Biochemist: A histidine at the tip of a helix marks this site on the FecR N-terminal domain-containing protein from Nitrosospira briensis. The binder is a nanobody, numbered sequentially along its chain.

The target sequence is MAGVQREDIVWKTAVEWVIREHGSSNSADLKELIAWLNQDSSHRAAYEEASRIWLLAVFVPSSTPPSNE

The starting design is QVQLVETGGGLVQTGGSLRLSCKASGRTSSIHDLGWFRQAPGKERDFVAKIRVGIGFPTYADSVKGRFTISRDNASNMVYLLMNNLKPEDTAVYYCAAAVRIPLGGGGVTYRGYWGQGTQVTVSS

Predicted structure:
């Protein structure tokens, strides 16, 4: 339980940061995010993966590939 | 309302280097993420790298980590992809991409993706 909980917490926190910063975030939130990213390499790795997934989701809703035809 | 123009593609030998540039113009203050995707012949368009504007946090695909570096010049709205130790499998059309923040009525936001026209990178063996 404990080992699984830490990785789940880090991933959940990273996802929440990605959602928050893409919403109505402020400068205090960005400073807090930077501090959290600098705490541990696992935080940076999780944020990196969550950010990648989010960016892909921005481009996926295009139902017609723009230039594939 | 955002336009993206890539430059710097070309032919290079295995082990070589290239630096791609992307200039963003238009309503650039609304850009949240800038980055690069690539599409090899017969394959899907794949993520390469992006930078979170403001905090400057870079993100890379595993296949390019340690070889490619993304950077941004805040003053010029330029994003760069320095590609070192290039391999034939890096051959692709490279697209600049932007996730642009669009305010909604009532205080919410949404995001829209924009693509550049692409620049060809060919790595010969």

Structural biologist: All structures and binding effects here are computed, not measured. That histidine is the target's His22, met by the binder's His32, Asp33 and Tyr111. CDR2 reaches target Glu21 and the helix carrying Tyr47 and Glu48, while framework aromatics cover target Leu55, Leu56 and Phe59.

Biochemist: Does D33L/F57Y/A99R make the nanobody a weaker binder?

Structural biologist: Yes, predicted weaker, with no reliable pose. Leucine cannot keep Asp33's hydrogen bond to target His22, and arginine may crowd the hydrophobic patch beside Ala99. Their effects cannot be separated from the tyrosine's.

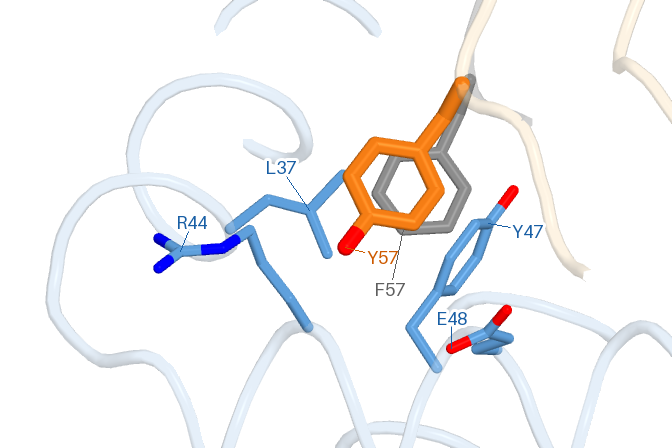
F57Y, laid onto the earlier pose near target Leu37, Arg44, Tyr47 and Glu48, with the old side chain gray, the new orange and target residues blue. Each close-up shows one of several predicted models, with close polar atoms joined by dashes; some don't hold up in repeat predictions, and the text doesn't count them.

Biochemist: If the starting design acquires D33Q/R101Y/Y111L, which way does binding move?

Structural biologist: Downward, the predictions say, and the placement becomes uncertain. All three original residues hydrogen-bond to target His22 or Gly23, and Tyr111 also lies against target Trp54 and Val58. Disturbing them together may loosen that whole corner.

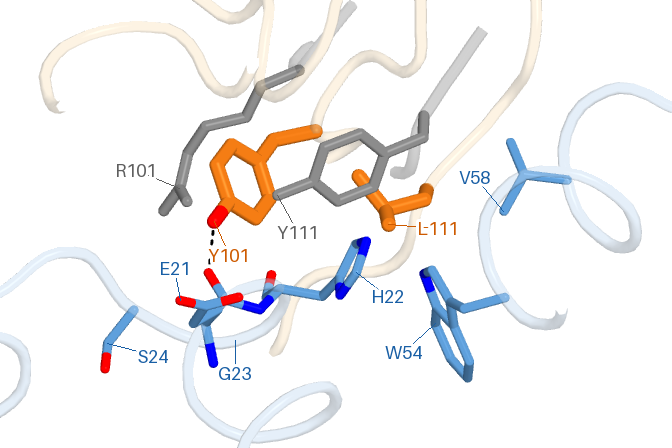
Y111L and R101Y near target His22, Gly23, Trp54 and Val58.

Biochemist: Does F57Y/A99R/Y111E leave binding unchanged?

Structural biologist: No, computed binding goes down, without a dependable pose. Positions 99 and 111 both face target Trp54 and Val58, a greasy surface that plausibly suits two new charges poorly. Again, no change is isolated.

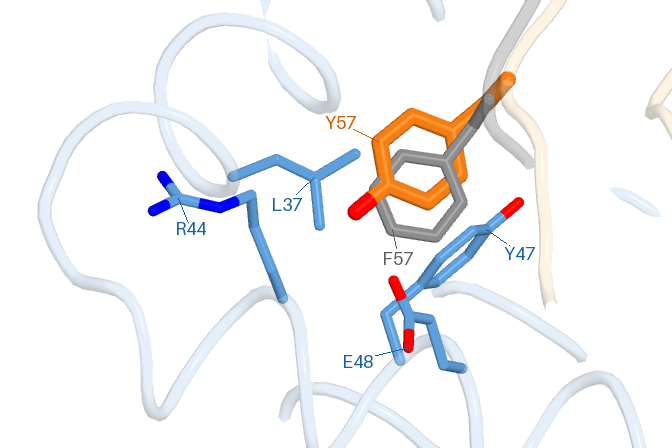
F57Y near target Leu37, Arg44, Tyr47 and Glu48.

Biochemist: What does R52L/G113R do to the strength of the complex?

Structural biologist: Weakens it in the prediction, leaving the arrangement unresolved. Leucine cannot replace binder Arg52's salt bridge to target Glu21, and arginine adds bulk where Gly113 brushes target Val58 and Phe59. Either could be responsible.

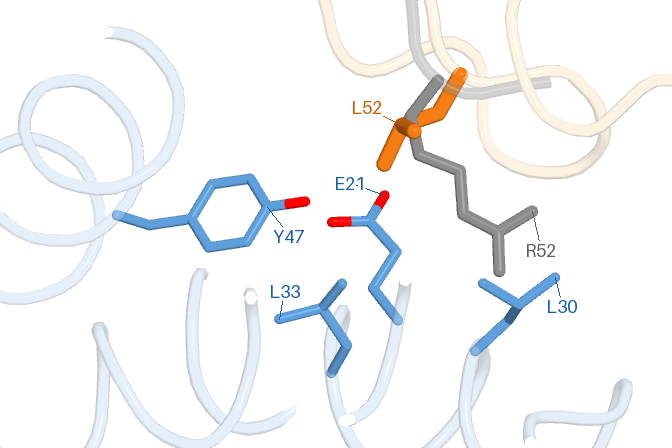
R52L near target Glu21, Leu30, Leu33 and Tyr47.

Biochemist: Does G54A/F57Y raise, lower or preserve binding?

Structural biologist: Raises it, as modelled, making this the best design so far. Tyr57 keeps phenylalanine's packing against target Leu37, Arg44, Tyr47 and Glu48 and adds a hydrogen bond to Glu48. Ala54 just reaches target Leu30, where glycine had no steady contact. Binder Lys50 gains a hydrogen bond to target Ser51, while Asp33 and Tyr60 each lose one. Either change could contribute, and both carry forward.

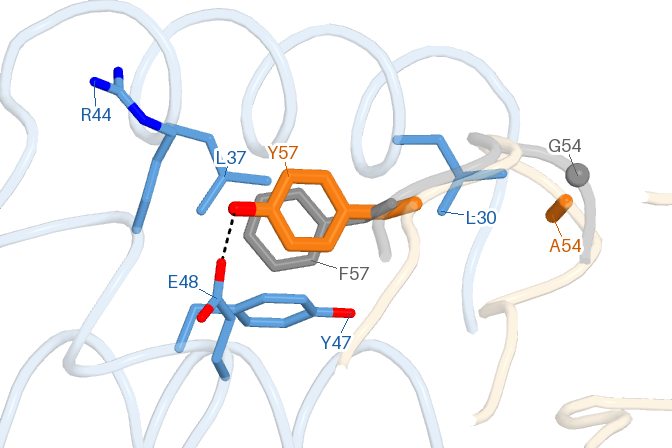
F57Y and G54A near target Leu30, Leu37, Tyr47 and Glu48.

Biochemist: Is binding diminished in the H32Y variant?

Structural biologist: Yes, predicted binding is diminished. Tyrosine still sits against target Glu21 and His22 and hydrogen-bonds to His22, but histidine's bond to the Glu21 backbone disappears. So does binder Arg101's bond to target Gly23. A new bond from binder Arg52 to target Tyr47 apparently does not compensate.

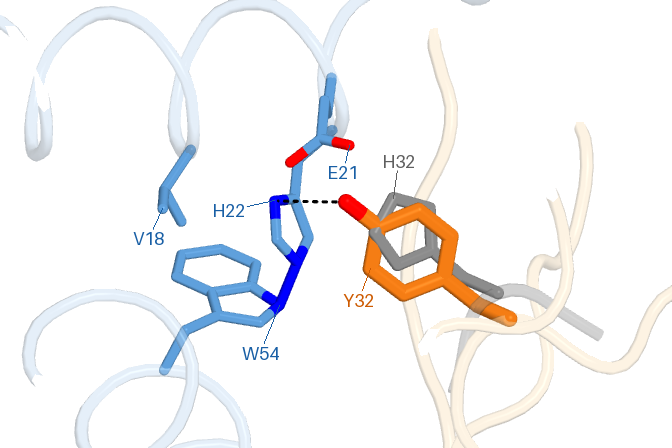
H32Y near target Val18, Glu21, His22 and Trp54.

Biochemist: Does Y57T make it a weaker binder?

Structural biologist: Yes, weaker by prediction, with no trustworthy pose. Threonine retains a hydroxyl but is probably too short to span target Leu37, Tyr47 and Glu48 as the ring does.

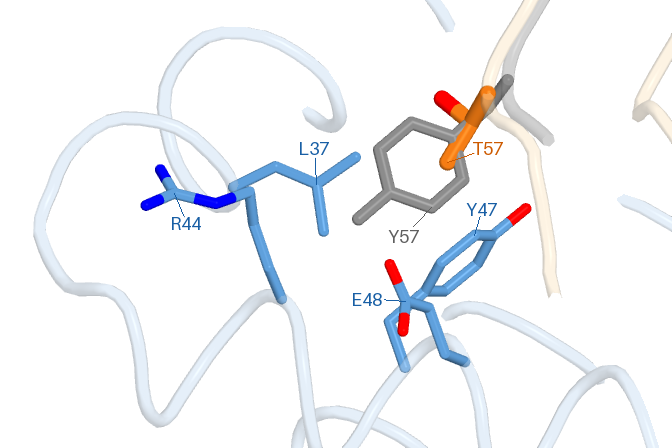
Y57T near target Leu37, Arg44, Tyr47 and Glu48.

Biochemist: Suppose the best design so far acquires R112Y/G113I. Where does binding go?

Structural biologist: Sharply downward in the model, which finds no settled pose. Both original residues only graze target Val58, with Gly113 also near Phe59. Perhaps CDR3 needs glycine's small size or flexibility, but such light contacts do not explain the drop.

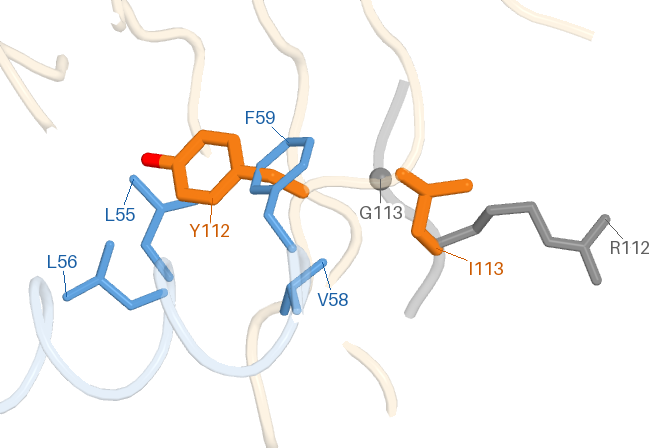
G113I and R112Y, laid onto the earlier pose near target Leu55, Val58 and Phe59.

Biochemist: Does Y57R/T59S/A98P leave binding unchanged?

Structural biologist: No, predicted binding falls steeply and the docking is uncertain. The change at 57 removes the ring, serine trims the Thr59 side chain that rests on target Glu48, and proline may distort the base of CDR3. The blame cannot be divided.

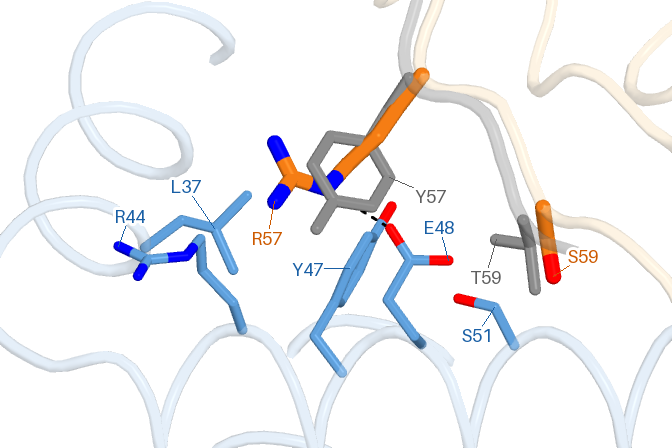
Y57R and T59S near target Arg44, Tyr47, Glu48 and Ser51.

Biochemist: What does Y57F/R101I do to the complex?

Structural biologist: Weakens it, as computed, with no clear binding mode. Phenylalanine lacks the hydroxyl for target Glu48, and isoleucine's side chain cannot replace Arg101's bond to the target Gly23 backbone. Both losses could matter.

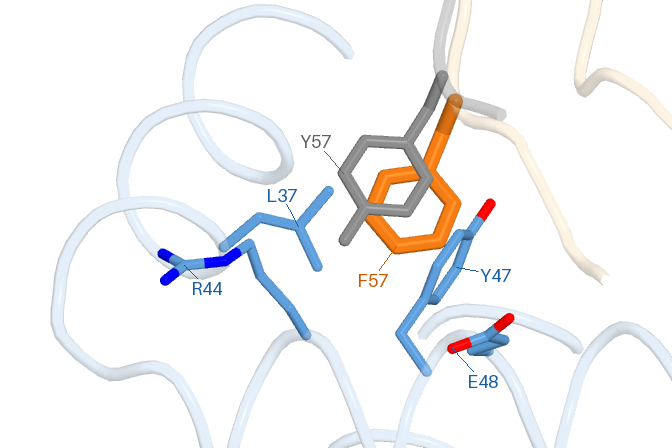
Y57F near target Leu37, Arg44, Tyr47 and Glu48.

Biochemist: Does R101F raise, lower or preserve binding?

Structural biologist: Lowers it, according to the prediction. The hydrogen bond to target Gly23 goes, and the ring finds no lasting contact, although binder Ala99 now meets target Trp54. Exposed backbone probably offers more to a hydrogen-bond donor than to a hydrophobic ring.

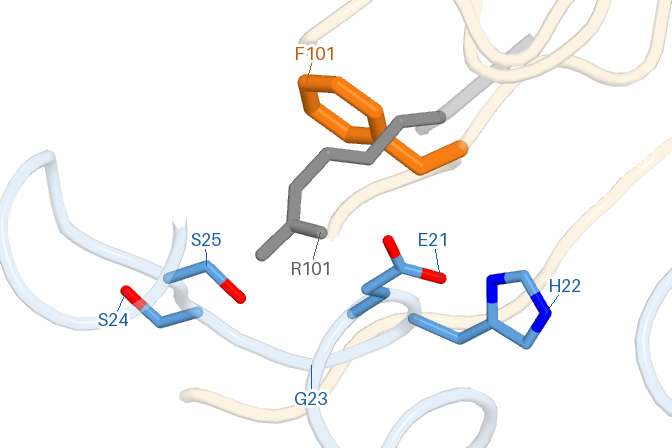
R101F near target His22, Gly23, Ser24 and Ser25.

Biochemist: Is binding diminished in the R52K/A97T/Y111L variant?

Structural biologist: Yes, modelled binding drops and the pose is in doubt. Lysine keeps the charge facing target Glu21, but not arginine's geometry. Threonine brings polarity to Ala97's contact with target Phe59, and leucine gives up Tyr111's bond to the target His22 backbone. Any could contribute.

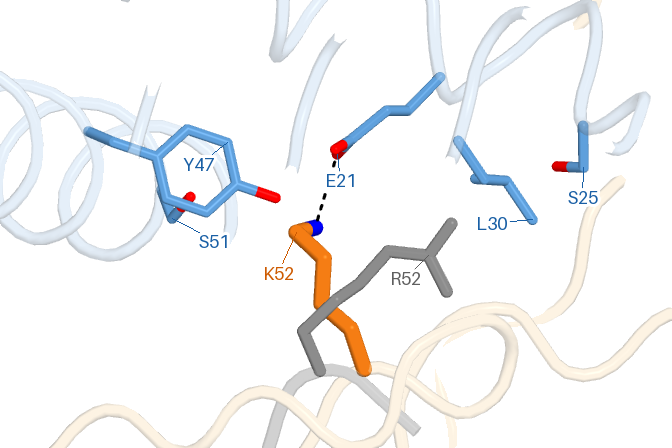
R52K near target Glu21, Leu30, Tyr47 and Ser51.

Biochemist: Does D33P make it a weaker binder?

Structural biologist: Yes, much weaker in the prediction, with no credible pose. In the best design so far, Asp33 simply rests against target Leu55. That seems too little to explain the loss, so proline may be distorting the backbone at the end of CDR1.

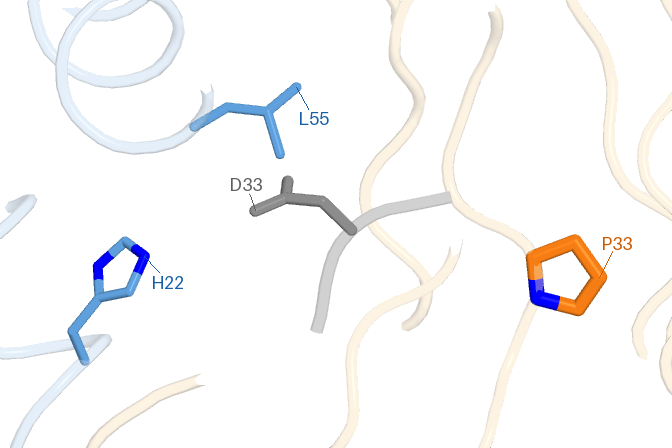
D33P, laid onto the earlier pose near target His22 and Leu55.

Biochemist: If the best design so far acquires R101W, which way does binding move?

Structural biologist: Downward, the model suggests. Like phenylalanine, tryptophan loses the bond to target Gly23 and finds no steady partner. Binder His32 also loses its bond to the target Glu21 backbone. A larger ring seems no better suited here.

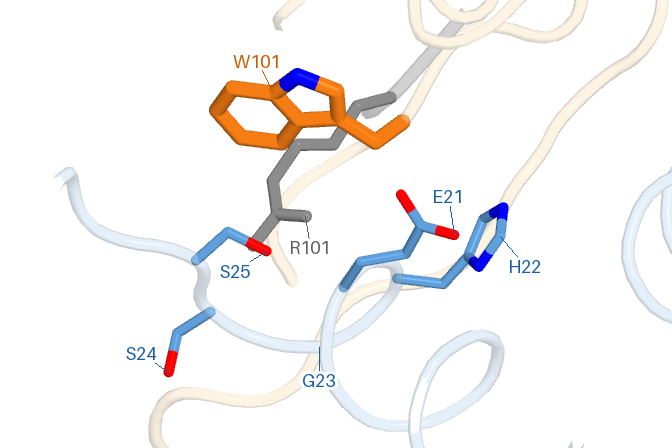
R101W near target Glu21, His22, Gly23 and Ser24.

Biochemist: Does R52T leave binding unchanged?

Structural biologist: No, predicted binding goes up greatly, and this becomes the best design so far. Threonine trades the salt bridge with target Glu21 for a hydrogen bond while staying packed against it. Binder Asp33 leaves target Leu55 and regains its bond to His22, and Lys50 adds a bond to the target Ser51 backbone, though His32 loses its hold on Glu21. A compact polar residue may let the surrounding loops seat better.

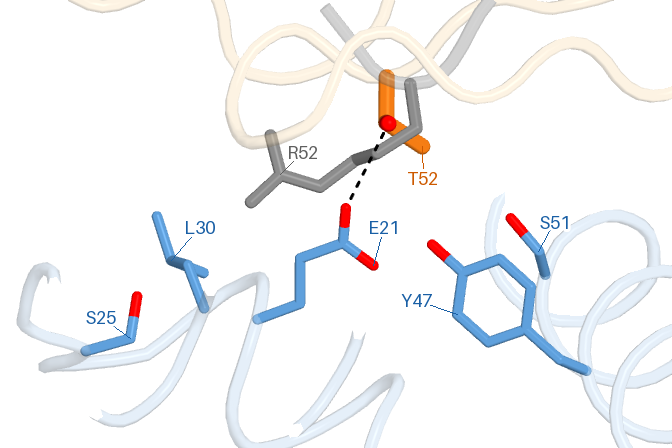
R52T near target Glu21, Leu30, Tyr47 and Ser51.

Biochemist: What does T52K do to the strength of the complex?

Structural biologist: Weakens it severely, as computed, and no convincing pose emerges. Lysine could in principle pair with target Glu21, yet both it and arginine fare much worse than threonine. Fit appears to matter more here than opposite charge.

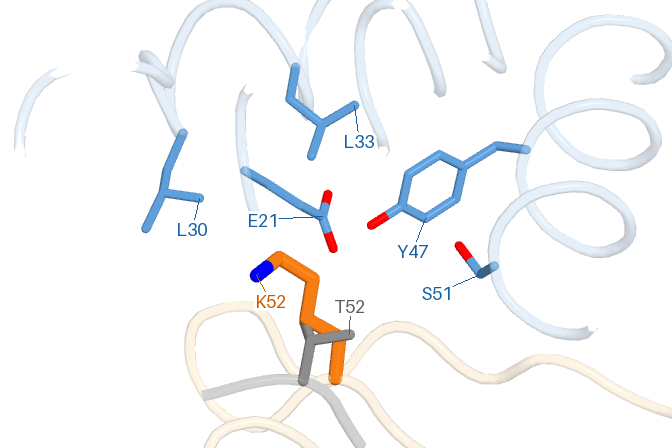
T52K near target Glu21, Leu30, Leu33 and Tyr47.

Biochemist: Does Y57S/Y111I/Y114K raise, lower or preserve binding?

Structural biologist: Lowers it greatly in the prediction, leaving the placement unclear. Tyr57 and Tyr111 each combine packing with a hydrogen bond, to target Glu48 and His22 respectively, whereas Tyr114 only skims target Phe59. Losing the first two is the likelier cause, though neither is isolated.

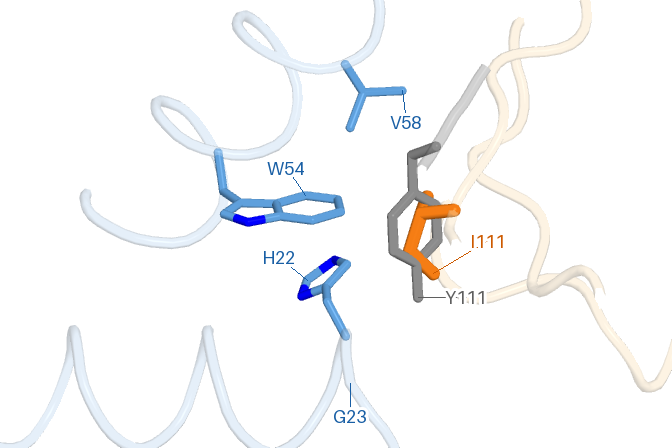
Y111I near target His22, Gly23, Trp54 and Val58.

Biochemist: Is binding diminished in the S30D/H32R/R101Q variant?

Structural biologist: No, it is predicted to be enhanced, and all three changes join the best design so far. With Thr52 present, Arg101 only brushes the target, whereas Gln101 hydrogen-bonds to the target His22 backbone. Binder Asp30, like serine, makes no stable contact, and Arg32 touches lightly, as histidine did. The new bond is a plausible explanation, but glutamine cannot take sole credit.

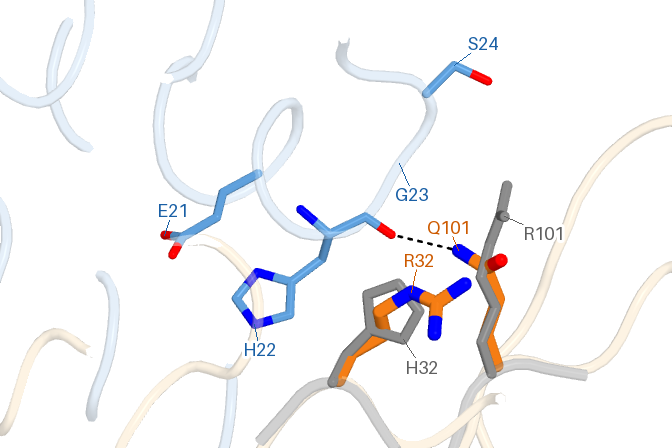
R101Q and H32R near target Glu21, His22, Gly23 and Ser24.

Biochemist: Does I55T/A97V make it a weaker binder?

Structural biologist: Yes, far weaker as modelled. Binder Ile55 nestles against target Leu30, Leu33 and Ile34, a patch threonine hardly reaches, while Val97 keeps alanine's contact with target Phe59. Binder Lys50 loses both bonds to target Ser51, and Ala54 leaves Glu21. New links from Lys65 to target Glu48 and from Gln101 to target Gly23 do not make up for it. Lost hydrophobic packing is the likely cause, though valine may contribute.

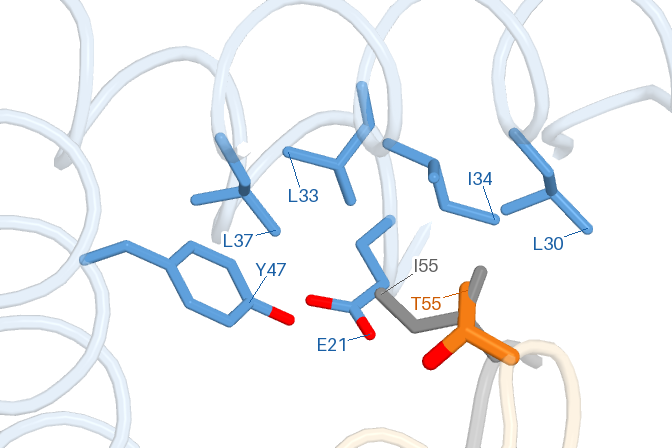
I55T near target Glu21, Leu30, Leu33 and Ile34.

Biochemist: Which design is best overall?

Structural biologist: The one carrying S30D/H32R/R52T/G54A/F57Y/R101Q. It is predicted to bind far better than the start, with a confidently modelled interface.

Its sequence is QVQLVETGGGLVQTGGSLRLSCKASGRTSDIRDLGWFRQAPGKERDFVAKITVAIGYPTYADSVKGRFTISRDNASNMVYLLMNNLKPEDTAVYYCAAAVQIPLGGGGVTYRGYWGQGTQVTVSS

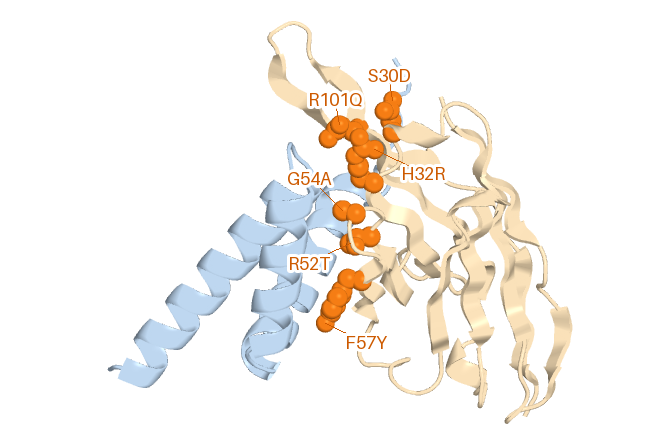
The whole final complex, with the target pale blue, the binder pale orange and side chains that differ from the start as orange spheres.

Biochemist: So what does this target want from a binder?

Structural biologist: In CDR2, the predictions favor a compact hydrogen-bonding threonine at 52 for target Glu21, a small alanine at 54, and a hydrophobic isoleucine at 55 for target Leu30, Leu33 and Ile34. Tyrosine at 57 supplies a ring for target Leu37 and Tyr47 and a hydroxyl for Glu48, while binder Lys50 holds target Ser51.

Around target His22, they favor hydrogen-bonding side chains: Asp33, Gln101 and Tyr111, whose ring also covers target Trp54 and Val58. The target's hydrophobic stretch from Trp54 to Phe59 is met by binder Phe37, Trp115 and small alanines at 97 and 99.

They argue against long positive side chains at 52, hydrophobic rings at 101, proline at 33 and threonine in place of the ring at 57. More tentatively, since those changes come only in combinations, they disfavor polarity at 55, charge at 99, bulk at 113 and giving up the tyrosine at 111.